# A minibinder against an Ignavibacteria NYN domain-containing protein

## The starting design

The starting design is a 63-residue minibinder with two helices, set against an NYN domain-containing protein from an Ignavibacteria bacterium. All structures and binding outcomes here are computed, not measured.

Target sequence: MKTIIIDGNNLLHKIRHIKEMHSYDKAGAAFALRDFVRSRYKAKANIIIVFDGHGNNEGKSVIYSGSVTADTIIREKIEQAKNSRGLVIVSSDAGITDLARVCGCEIIKSENFAKSLTEDAKSPANNKNVNELFEKPDRVSKKEVEEFKKYFS

Starting binder sequence: NMRKLPPRMKRYVKRRLAVAKDNLRTVHRLYRRGLITRRTFEILSQKYRDEVDMYEAALKISQ

Backbone model:
Amino acid sequence: MKTIIIDGNNLLHKIRHIKEMHSYDKAGAAFALRDFVRSRYKAKANIIIVFDGHGNNEGKSVIYSGSVTADTIIREKIEQAKNSRGLVIVSSDAGITDLARVCGCEIIKSENFAKSLTEDAKSPANNKNVNELFEKPDRVSKKEVEEFKKYFS
Amino acid sequence: NMRKLPPRMKRYVKRRLAVAKDNLRTVHRLYRRGLITRRTFEILSQKYRDEVDMYEAALKISQ
């Protein structure tokens, strides 16, 4: 089962009605984002949304960064991950995505993740592939590795 | 075992070498900006340096 870590403030600005709510009700926008993600994301995953600032955490699933930035919390989770292959990072912040990439995490840009959550308005199962949303980690395929090894064994 | 690489494997190795070099540069940049710990920097820089060395050696053999 994958763990998905979402840069909450980065993602909320990609969803129009939540971005608008954020301008007058930051706590409500955070709740709306959490609800939107959980109701629309259909795959099995442990979802964690990280927001800047202070607020009420929801167990392990919603984390407010408090006196540090959400970026700091997310970077710590990436560095401390025991299994980077099971970790998916949702953000468009280059500092976060660069770290995720070199650590071998899967990456989804926030705009692509937001688009995938609204995909129900599109033709179901047509031409869209969940893999098109991932920026793949820097991994060598098993087939290419095995072929490469023939030349050095 | 000094085997020559077929052209498609040579292209594959060149691509992987370029990626490994870019990742190594990225690891150094993240460390200089204070975005990763020294321990993470040491682990990742060694990983990508090893990859660069491996792919460079493979290309030299194929010459």
């Amino acid at each position: 089962m994958k763990t998905i870590i979402i840069d909450g403030n980065n993602l909320l600005h990609k969803i129009r009605h939540i971005k608008e709510m954020h301008s007058y009700d930051k706590a409500g926008a955070a709740f709306a984002l959490r609800d939107f993600v959980r109701s629309r994301y259909k795959a099995k995953a442990n979802i964690i949304i990280v927001f800047d600032g202070h607020g009420n955490n929801e167990g392990k699933s919603v984390i407010y960064s408090g006196s540090v930035t959400a970026d700091t919390i997310i970077r710590e989770k990436i560095e401390q991950a025991k299994n980077s292959r099971g970790l998916v990072i949702v953000s468009s912040d280059a500092g976060i995505t660069d770290l995720a990439r070199v650590c071998g995490c899967e990456i989804i840009k926030s705009e692509n993740f937001a688009k995938s959550l609204t995909e129900d308005a599109k033709s179901p199962a047509n031409n869209k592939n969940v893999n098109e949303l991932f920026e793949k980690p820097d991994r060598v395929s098993k087939k290419e590795v095995e072929e490469f090894k023939k030349y050095f064994s | 075992n000094m085997r020559k690489l077929p052209p498609r494997m040579k292209r594959y190795v060149k691509r992987r070498l370029a990626v490994a070099k870019d990742n190594l540069r990225t690891v150094h940049r993240l460390y200089r900006r204070g975005l990763i710990t020294r321990r993470t920097f040491e682990i990742l820089s060694q990983k990508y340096r090893d990859e660069v060395d491996m792919y460079e050696a493979a290309l030299k053999i194929s010459q």

Residues numbered up to 63 below are the binder's, and all higher numbers are the target's. The binder spans two patches. Its N-terminal loop, early helix 1 and late helix 2 surround the target's Phe148, Tyr151 and Phe152, bordered by acidic Glu144 and Glu147. The turn between the helices and its flanks cover Leu99 and Val102, bordered by Arg75, Glu79, Asp98 and Arg101.

Each candidate is made from, and compared with, the best design so far, called the parent.

## The loops and the Val102 patch

With valine in place of Pro6 and glutamine in place of Leu35, the binder's predicted grip on the target loosens. Pro6 rests against the target's Tyr151, a contact valine does not maintain, while Gln35 still lies along Arg75. Binder Arg8 also trades its salt bridge with Glu147 for one with Glu144. Losing proline's rigid ring may unsettle the N-terminal loop.

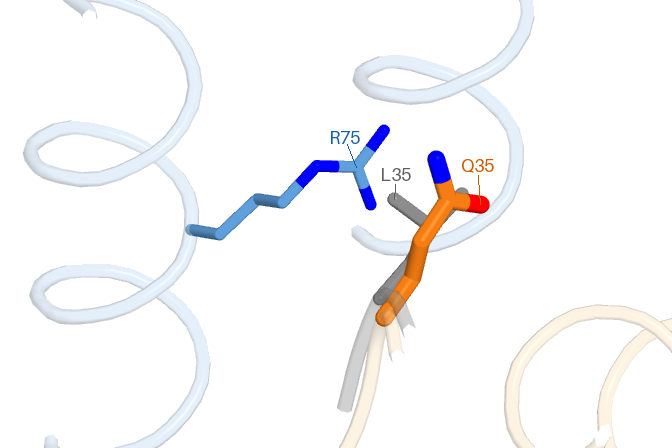
Glutamine in place of Leu35 beside target Arg75, with the old side chain gray, the new one orange and target residues blue. Here and below, any dashes link polar atoms that lie close in one sampled model; only those that persist from model to model count as bonds in the text.

Carrying phenylalanine in place of Leu44 and tryptophan in place of Ile61, the binder is predicted to bind far worse than the parent. These helix 2 residues originally meet the target's Val102 and Phe152, respectively. The candidate has no reliable placement, so crowding by the larger rings is only a guess.

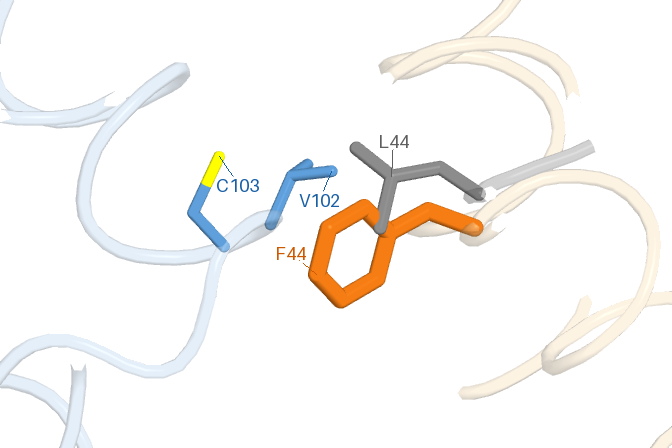
Phenylalanine in place of Leu44, with target Val102 and Cys103.

Next come serine in place of Thr26 and glycine in place of Ala58. Predicted affinity: much worsened. In helix 1, serine keeps threonine's hydrogen bond to the target's Arg101 but loses its packing against Asp98 and Val102. In helix 2, glycine only grazes the Phe152 that alanine leans on. Each change removes a methyl group, probably thinning the nonpolar contact, and glycine may also destabilize the helix.

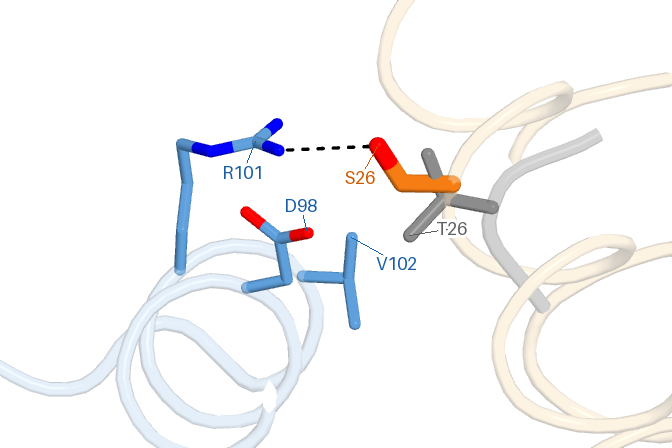
Serine in place of Thr26, with target Asp98, Arg101 and Val102.

## Helix 1 and its neighbours

For the candidate with phenylalanine in place of Tyr12 and asparagine in place of Arg29, predicted binding improves. The ring at 12 stays against the target's Glu144 and Phe148, though it loses Val140. Arg29 forms a salt bridge with Asp98 but also sits near positively charged Arg101, and asparagine engages neither. Relief of that repulsion, or shedding a hydroxyl in a largely nonpolar site, could explain the gain. This candidate becomes the parent.

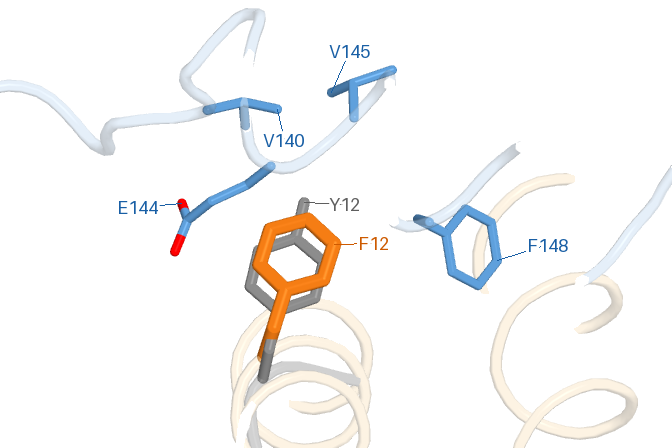
Phenylalanine in place of Tyr12, with target Val140, Glu144, Val145 and Phe148.

When phenylalanine in place of Met2 and arginine in place of Asn29 are introduced, predicted binding is weakened. Met2 has no lasting contact here, whereas Phe2 reaches the target's Phe148 and Phe152. Meanwhile, binder Leu5 and Ala58 lose Phe152, so the ring may merely displace other packing. Arg29 brings back both the Asp98 salt bridge and the close approach to Arg101.

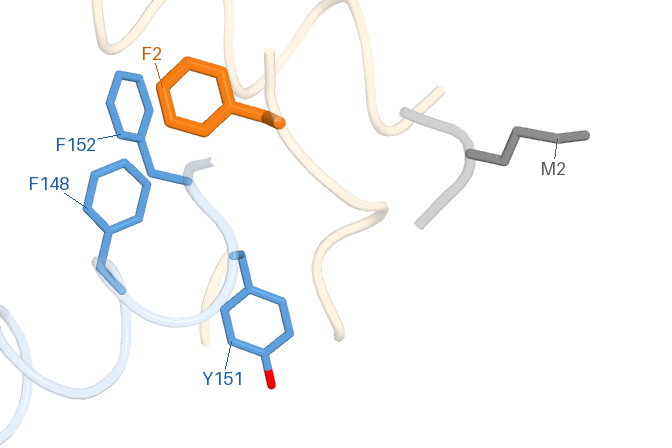
Phenylalanine in place of Met2, with target Phe148, Tyr151 and Phe152 and the old binder laid onto the new pose.

With histidine in place of Arg8 and alanine in place of Val13, the modelled grip tightens. Histidine exchanges a salt bridge with the target's Glu147 for a hydrogen bond and close packing. Alanine only brushes Phe148, which valine presses against, and binder Leu5 now reaches that ring, leaving Phe152. The backbones of binder Asn1 and Arg3 gain hydrogen bonds to those of Ser153 and Tyr151. The smaller side chains may let the loop settle, though neither can be credited alone. Both changes pass into the new parent.

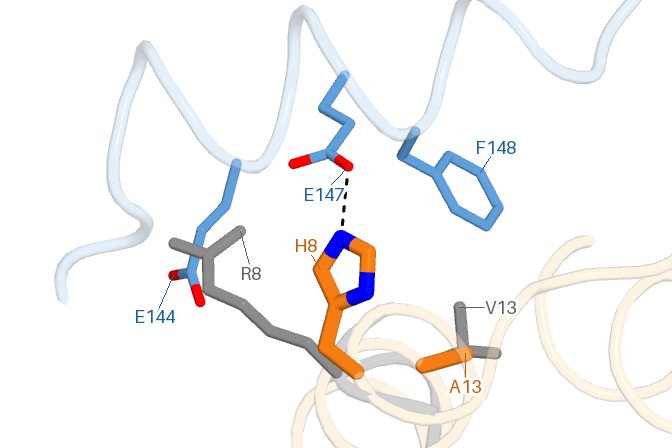
Histidine in place of Arg8 and alanine in place of Val13, with target Glu144, Glu147 and Phe148.

## The N-terminal loop and the target's tail

Carrying glycine in place of Asn1 and phenylalanine in place of Met2, the binder is expected to bind worse than the parent. Glycine keeps the backbone hydrogen bonds to the target's Ser153 but loses asparagine's packing there. Met2 touches Phe152 in this parent, and Phe2 adds Phe148 and Tyr151. The wider aromatic contact brings no net benefit, and the contacts leave the decline unexplained.

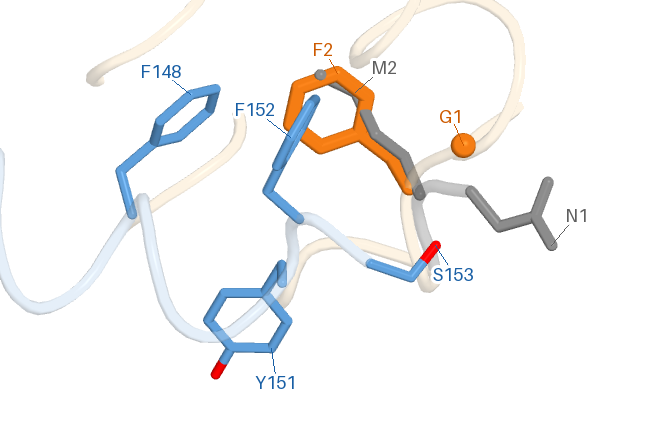
Glycine in place of Asn1 and phenylalanine in place of Met2, with target Phe148, Tyr151, Phe152 and Ser153.

The next candidate has phenylalanine in place of Met2 and methionine in place of Lys47. Computed affinity: worsened. Phe2 retains the target's Phe152, but binder Met54 loses it. In helix 2, Met47 just skims Val102, where lysine has no regular partner. Phe2 has now accompanied a decline with different partners, suggesting that a rigid ring fits here less well than flexible methionine.

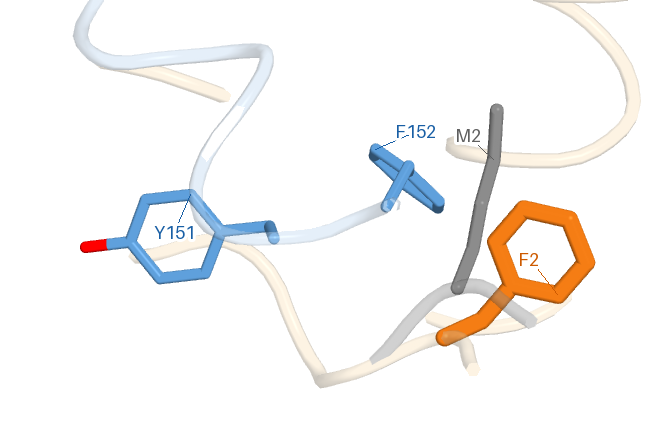
Phenylalanine in place of Met2, with target Tyr151 and Phe152.

For the candidate with glycine in place of Asn1 and glycine in place of Asp50, predicted binding persists about unchanged. Gly1 again holds the target's Ser153 through its backbone, which needs no side chain. Position 50 in helix 2 stays clear of the target either way, and binder Asp22 gains a salt bridge with Arg101. The parent is kept.

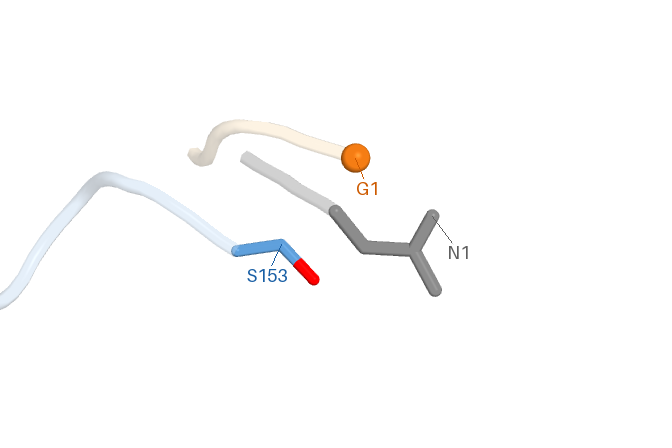
Glycine in place of Asn1, with target Ser153.

When glycine in place of Asn1 is introduced with arginine in place of Asn29, modelled binding is weakened. The backbone bonds to the target's Ser153 survive, while binder Val19 loses Asp138. Arg29 again pairs with Asp98 close to Arg101. Since Gly1 is tolerated in the previous candidate, arginine is the likelier cause: its salt bridge may not repay the nearby positive charge.

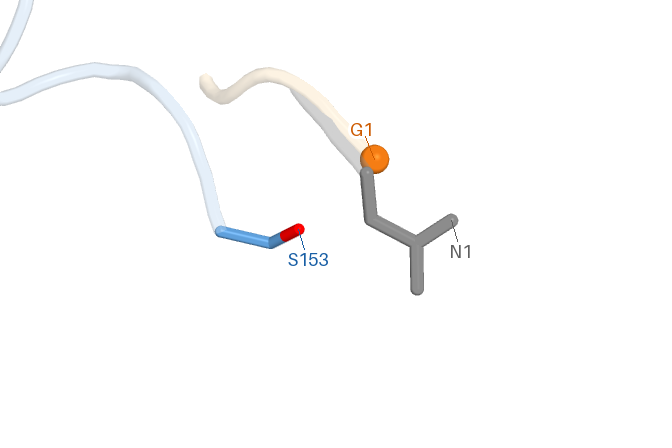
Glycine in place of Asn1, with target Ser153.

With tyrosine in place of Leu5 and glutamine in place of Tyr55, the predicted grip loosens sharply. Leu5 nestles against the target's Phe148 and Tyr151, and Tyr55 meets Phe148 from helix 2. Neither replacement keeps hold of the target, and the binder's first three residues lose their contacts with Tyr151, Phe152 and Ser153. The nonpolar cluster appears to come apart, and new polar bonds to Arg101 do not compensate.

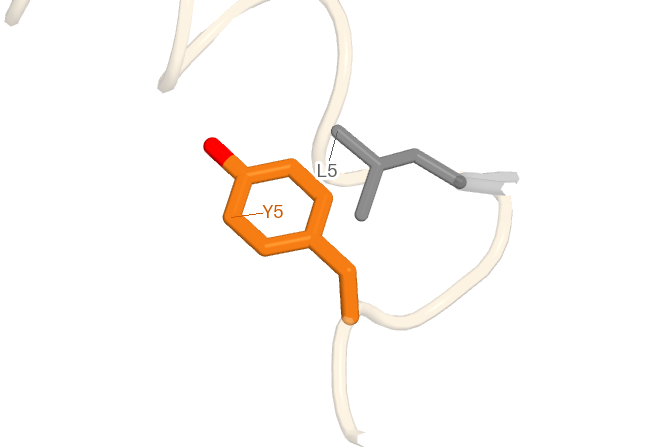
Tyrosine in place of Leu5, with the old binder laid onto the new pose and no target residue close enough to draw.

## Around Glu144 and Phe148

Carrying leucine in place of Met2 and tyrosine in place of Phe12, the binder is predicted to bind worse than the parent. Branched leucine loses methionine's contact with the target's Phe152 and only grazes Tyr151. Phe12 now lies among Val140, Glu144, Val145 and Phe148, and tyrosine keeps all but Val145. Either loss of nonpolar contact could be responsible.

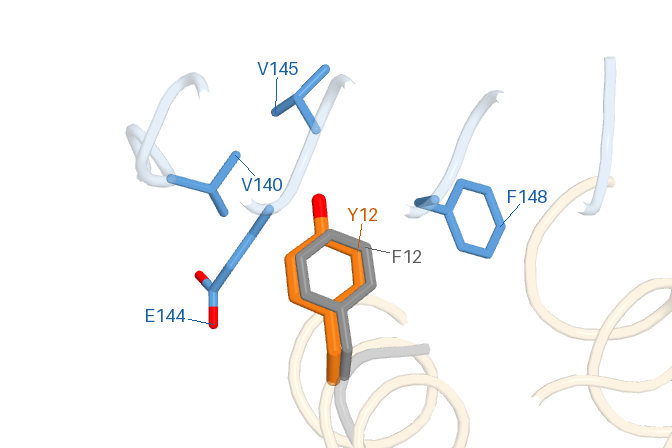
Tyrosine in place of Phe12, with target Val140, Glu144, Val145 and Phe148.

Next are lysine in place of Arg3 and histidine in place of Phe12. Predicted affinity: maintained. Lysine loses arginine's close hold on the target's Tyr151, including the backbone bond. Histidine gives up Val140 and Val145 but keeps Phe148 and hydrogen-bonds to Glu144. Binder His8 loses Glu147, while Arg16 gains a salt bridge with Glu144. Gains and losses seem to balance, and the parent stays.

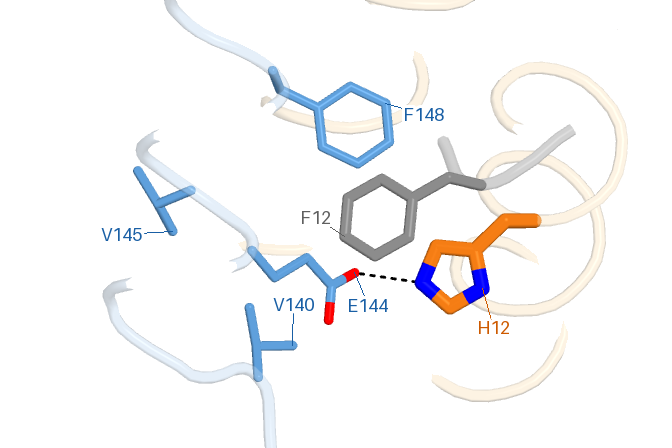
Histidine in place of Phe12, with target Val140, Glu144, Val145 and Phe148.

For the candidate with aspartate in place of Asn1 and methionine in place of Arg15, predicted binding deteriorates. Aspartate loses the hydrogen bonds to the target's Ser153, perhaps repelled by the carboxylate ending that chain. Uncharged methionine cannot replace Arg15's salt bridge from helix 1 to Glu144. Both changes make the binder more negative opposite an acidic stretch, a plausible shared cost.

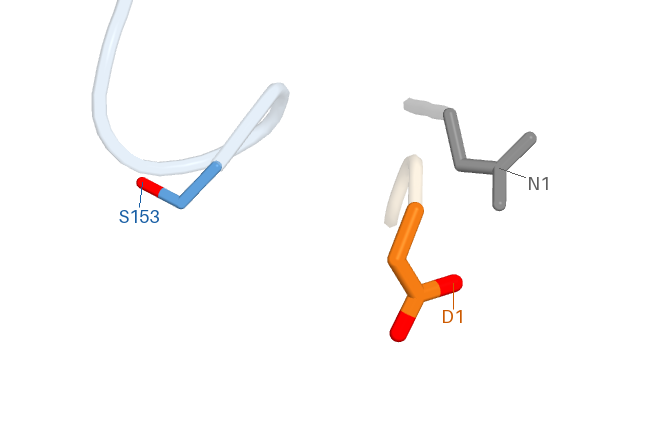
Aspartate in place of Asn1, with target Ser153.

## Across the two patches

When lysine in place of His8 and tyrosine in place of Thr26 are introduced, predicted binding is greatly weakened. In the parent, His8 hydrogen-bonds to the target's Glu147, and Thr26 fits against Asp98 and Val102. Tyrosine may be too bulky for threonine's space, but no dependable arrangement emerges to confirm this.

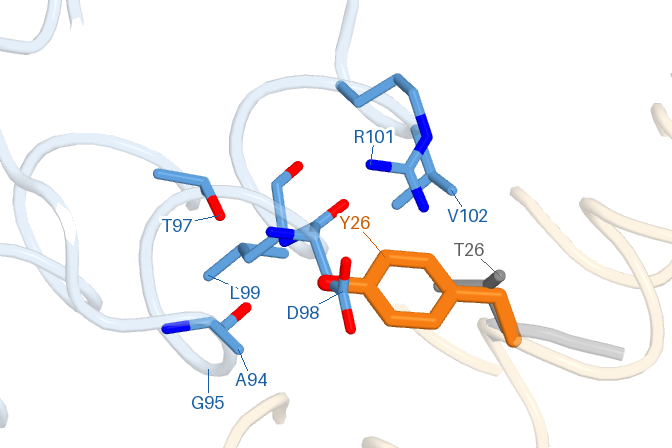
Tyrosine in place of Thr26, laid onto the parent's pose, with target residues including Asp98, Leu99, Arg101 and Val102.

With serine in place of Leu35 and phenylalanine in place of Leu44, the computed grip loosens drastically. Leu35 in the turn lies along the target's Arg75 and bonds to it through its backbone, while Leu44 covers Val102. The candidate's position is uncertain, so its contacts cannot be read. Both Phe44 candidates behave this way, suggesting that the ring does not fit.

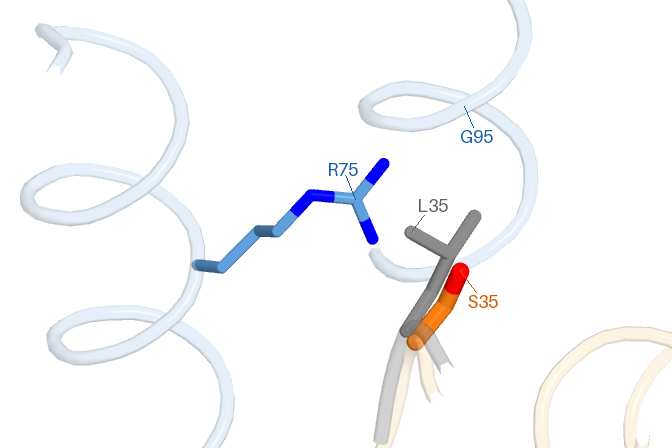
Serine in place of Leu35, with target Arg75 and Gly95.

Carrying phenylalanine in place of Pro6 and glutamine in place of Tyr55, the binder is expected to bind far worse than the parent. Position 6 loses the target's Tyr151, and position 55 loses Phe148. The binder shifts, and its N-terminus again lets go. This echoes the earlier Gln55 candidate, pointing to Tyr55's ring as a support for the cluster, although losing proline may contribute.

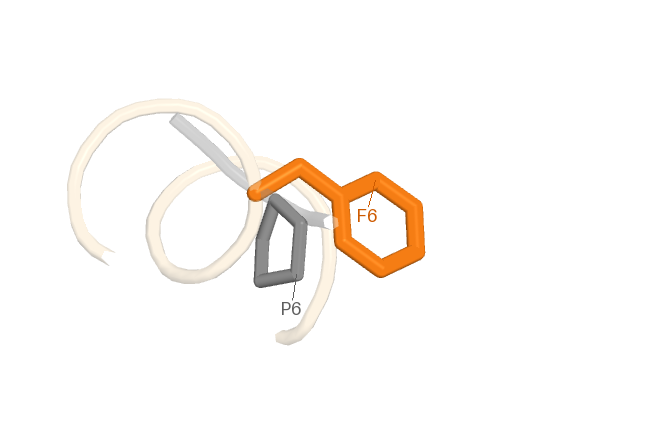
Phenylalanine in place of Pro6, with the old binder laid onto the new pose and no target residue close enough to draw.

The next candidate has tyrosine in place of Lys4 and isoleucine in place of Phe12. Modelled affinity: maintained. Loop position 4 only brushes the target's Tyr151 with either side chain. Isoleucine keeps just Phe148 of phenylalanine's partners, and the binder's first three residues lose contacts. New contacts from binder Ala13 to Phe148, Arg16 to Glu144 and Met54 to Val145 may compensate. The parent is retained.

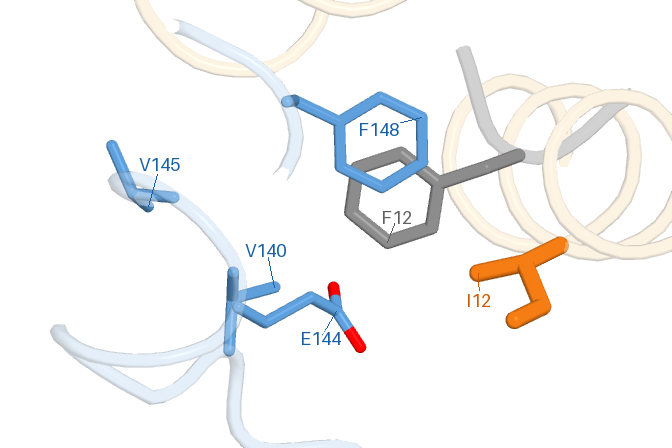
Isoleucine in place of Phe12, with target Val140, Glu144, Val145 and Phe148.

For the candidate with leucine in place of Ala13 and isoleucine in place of Thr37, predicted binding deteriorates. Leucine reaches the target's Phe148 and Phe152, but binder Leu5 loses Phe148, and the backbone bonds of Asn1 and Arg3 disappear. In the turn, isoleucine keeps the backbone bond to Glu79 but lacks threonine's hydroxyl and its hydrogen bond. Crowding at 13 and the lost polar partner may both matter.

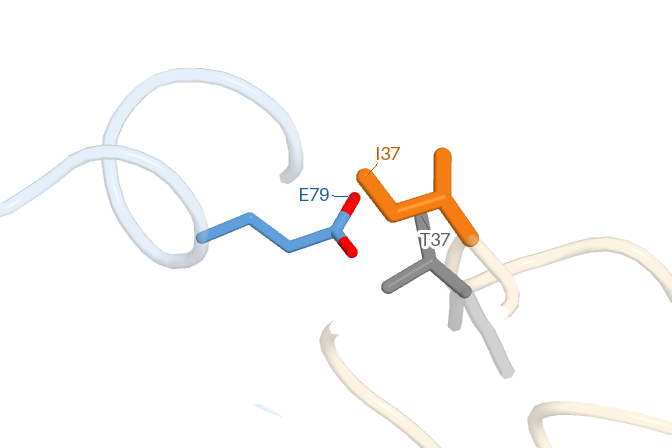
Isoleucine in place of Thr37, with target Glu79.

## The whole interface

The best design carries histidine in place of Arg8, phenylalanine in place of Tyr12, alanine in place of Val13 and asparagine in place of Arg29. It is predicted to bind far better than the starting design, and its interface is modelled with confidence.

Final binder sequence: NMRKLPPHMKRFAKRRLAVAKDNLRTVHNLYRRGLITRRTFEILSQKYRDEVDMYEAALKISQ

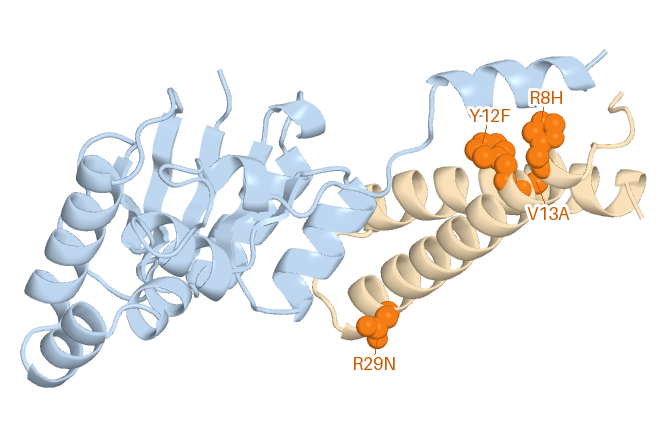
The final complex, with the target pale blue, the binder pale orange and side chains that differ from the start as orange spheres.

Because changes come in pairs, preferences at single positions remain inferences. Around the target's Phe148, Tyr151 and Phe152, the predictions favor a close-fitting, mostly nonpolar cluster of binder Met2, Leu5, Pro6, Met9, Met54, Tyr55 and Ala58, with a small residue at 13. Phenylalanine suits position 12, though histidine and isoleucine are tolerated in the pairs tried. At the acidic rim, they favor histidine at 8 for Glu147 and arginine at 15 for Glu144.

Around the target's Leu99 and Val102, they favor keeping the moderate bulk of binder Thr26 and Leu44, the hydroxyl of Thr37 for Glu79, and neutral asparagine at 29 near Arg101.

The predictions weigh against aromatic rings at binder positions 2, 5, 6, 26 and 44, glutamine at 55, arginine at 29, and added negative charge facing the target's tail. An extra contact or salt bridge appears to help only when the neighbouring residues can accommodate it.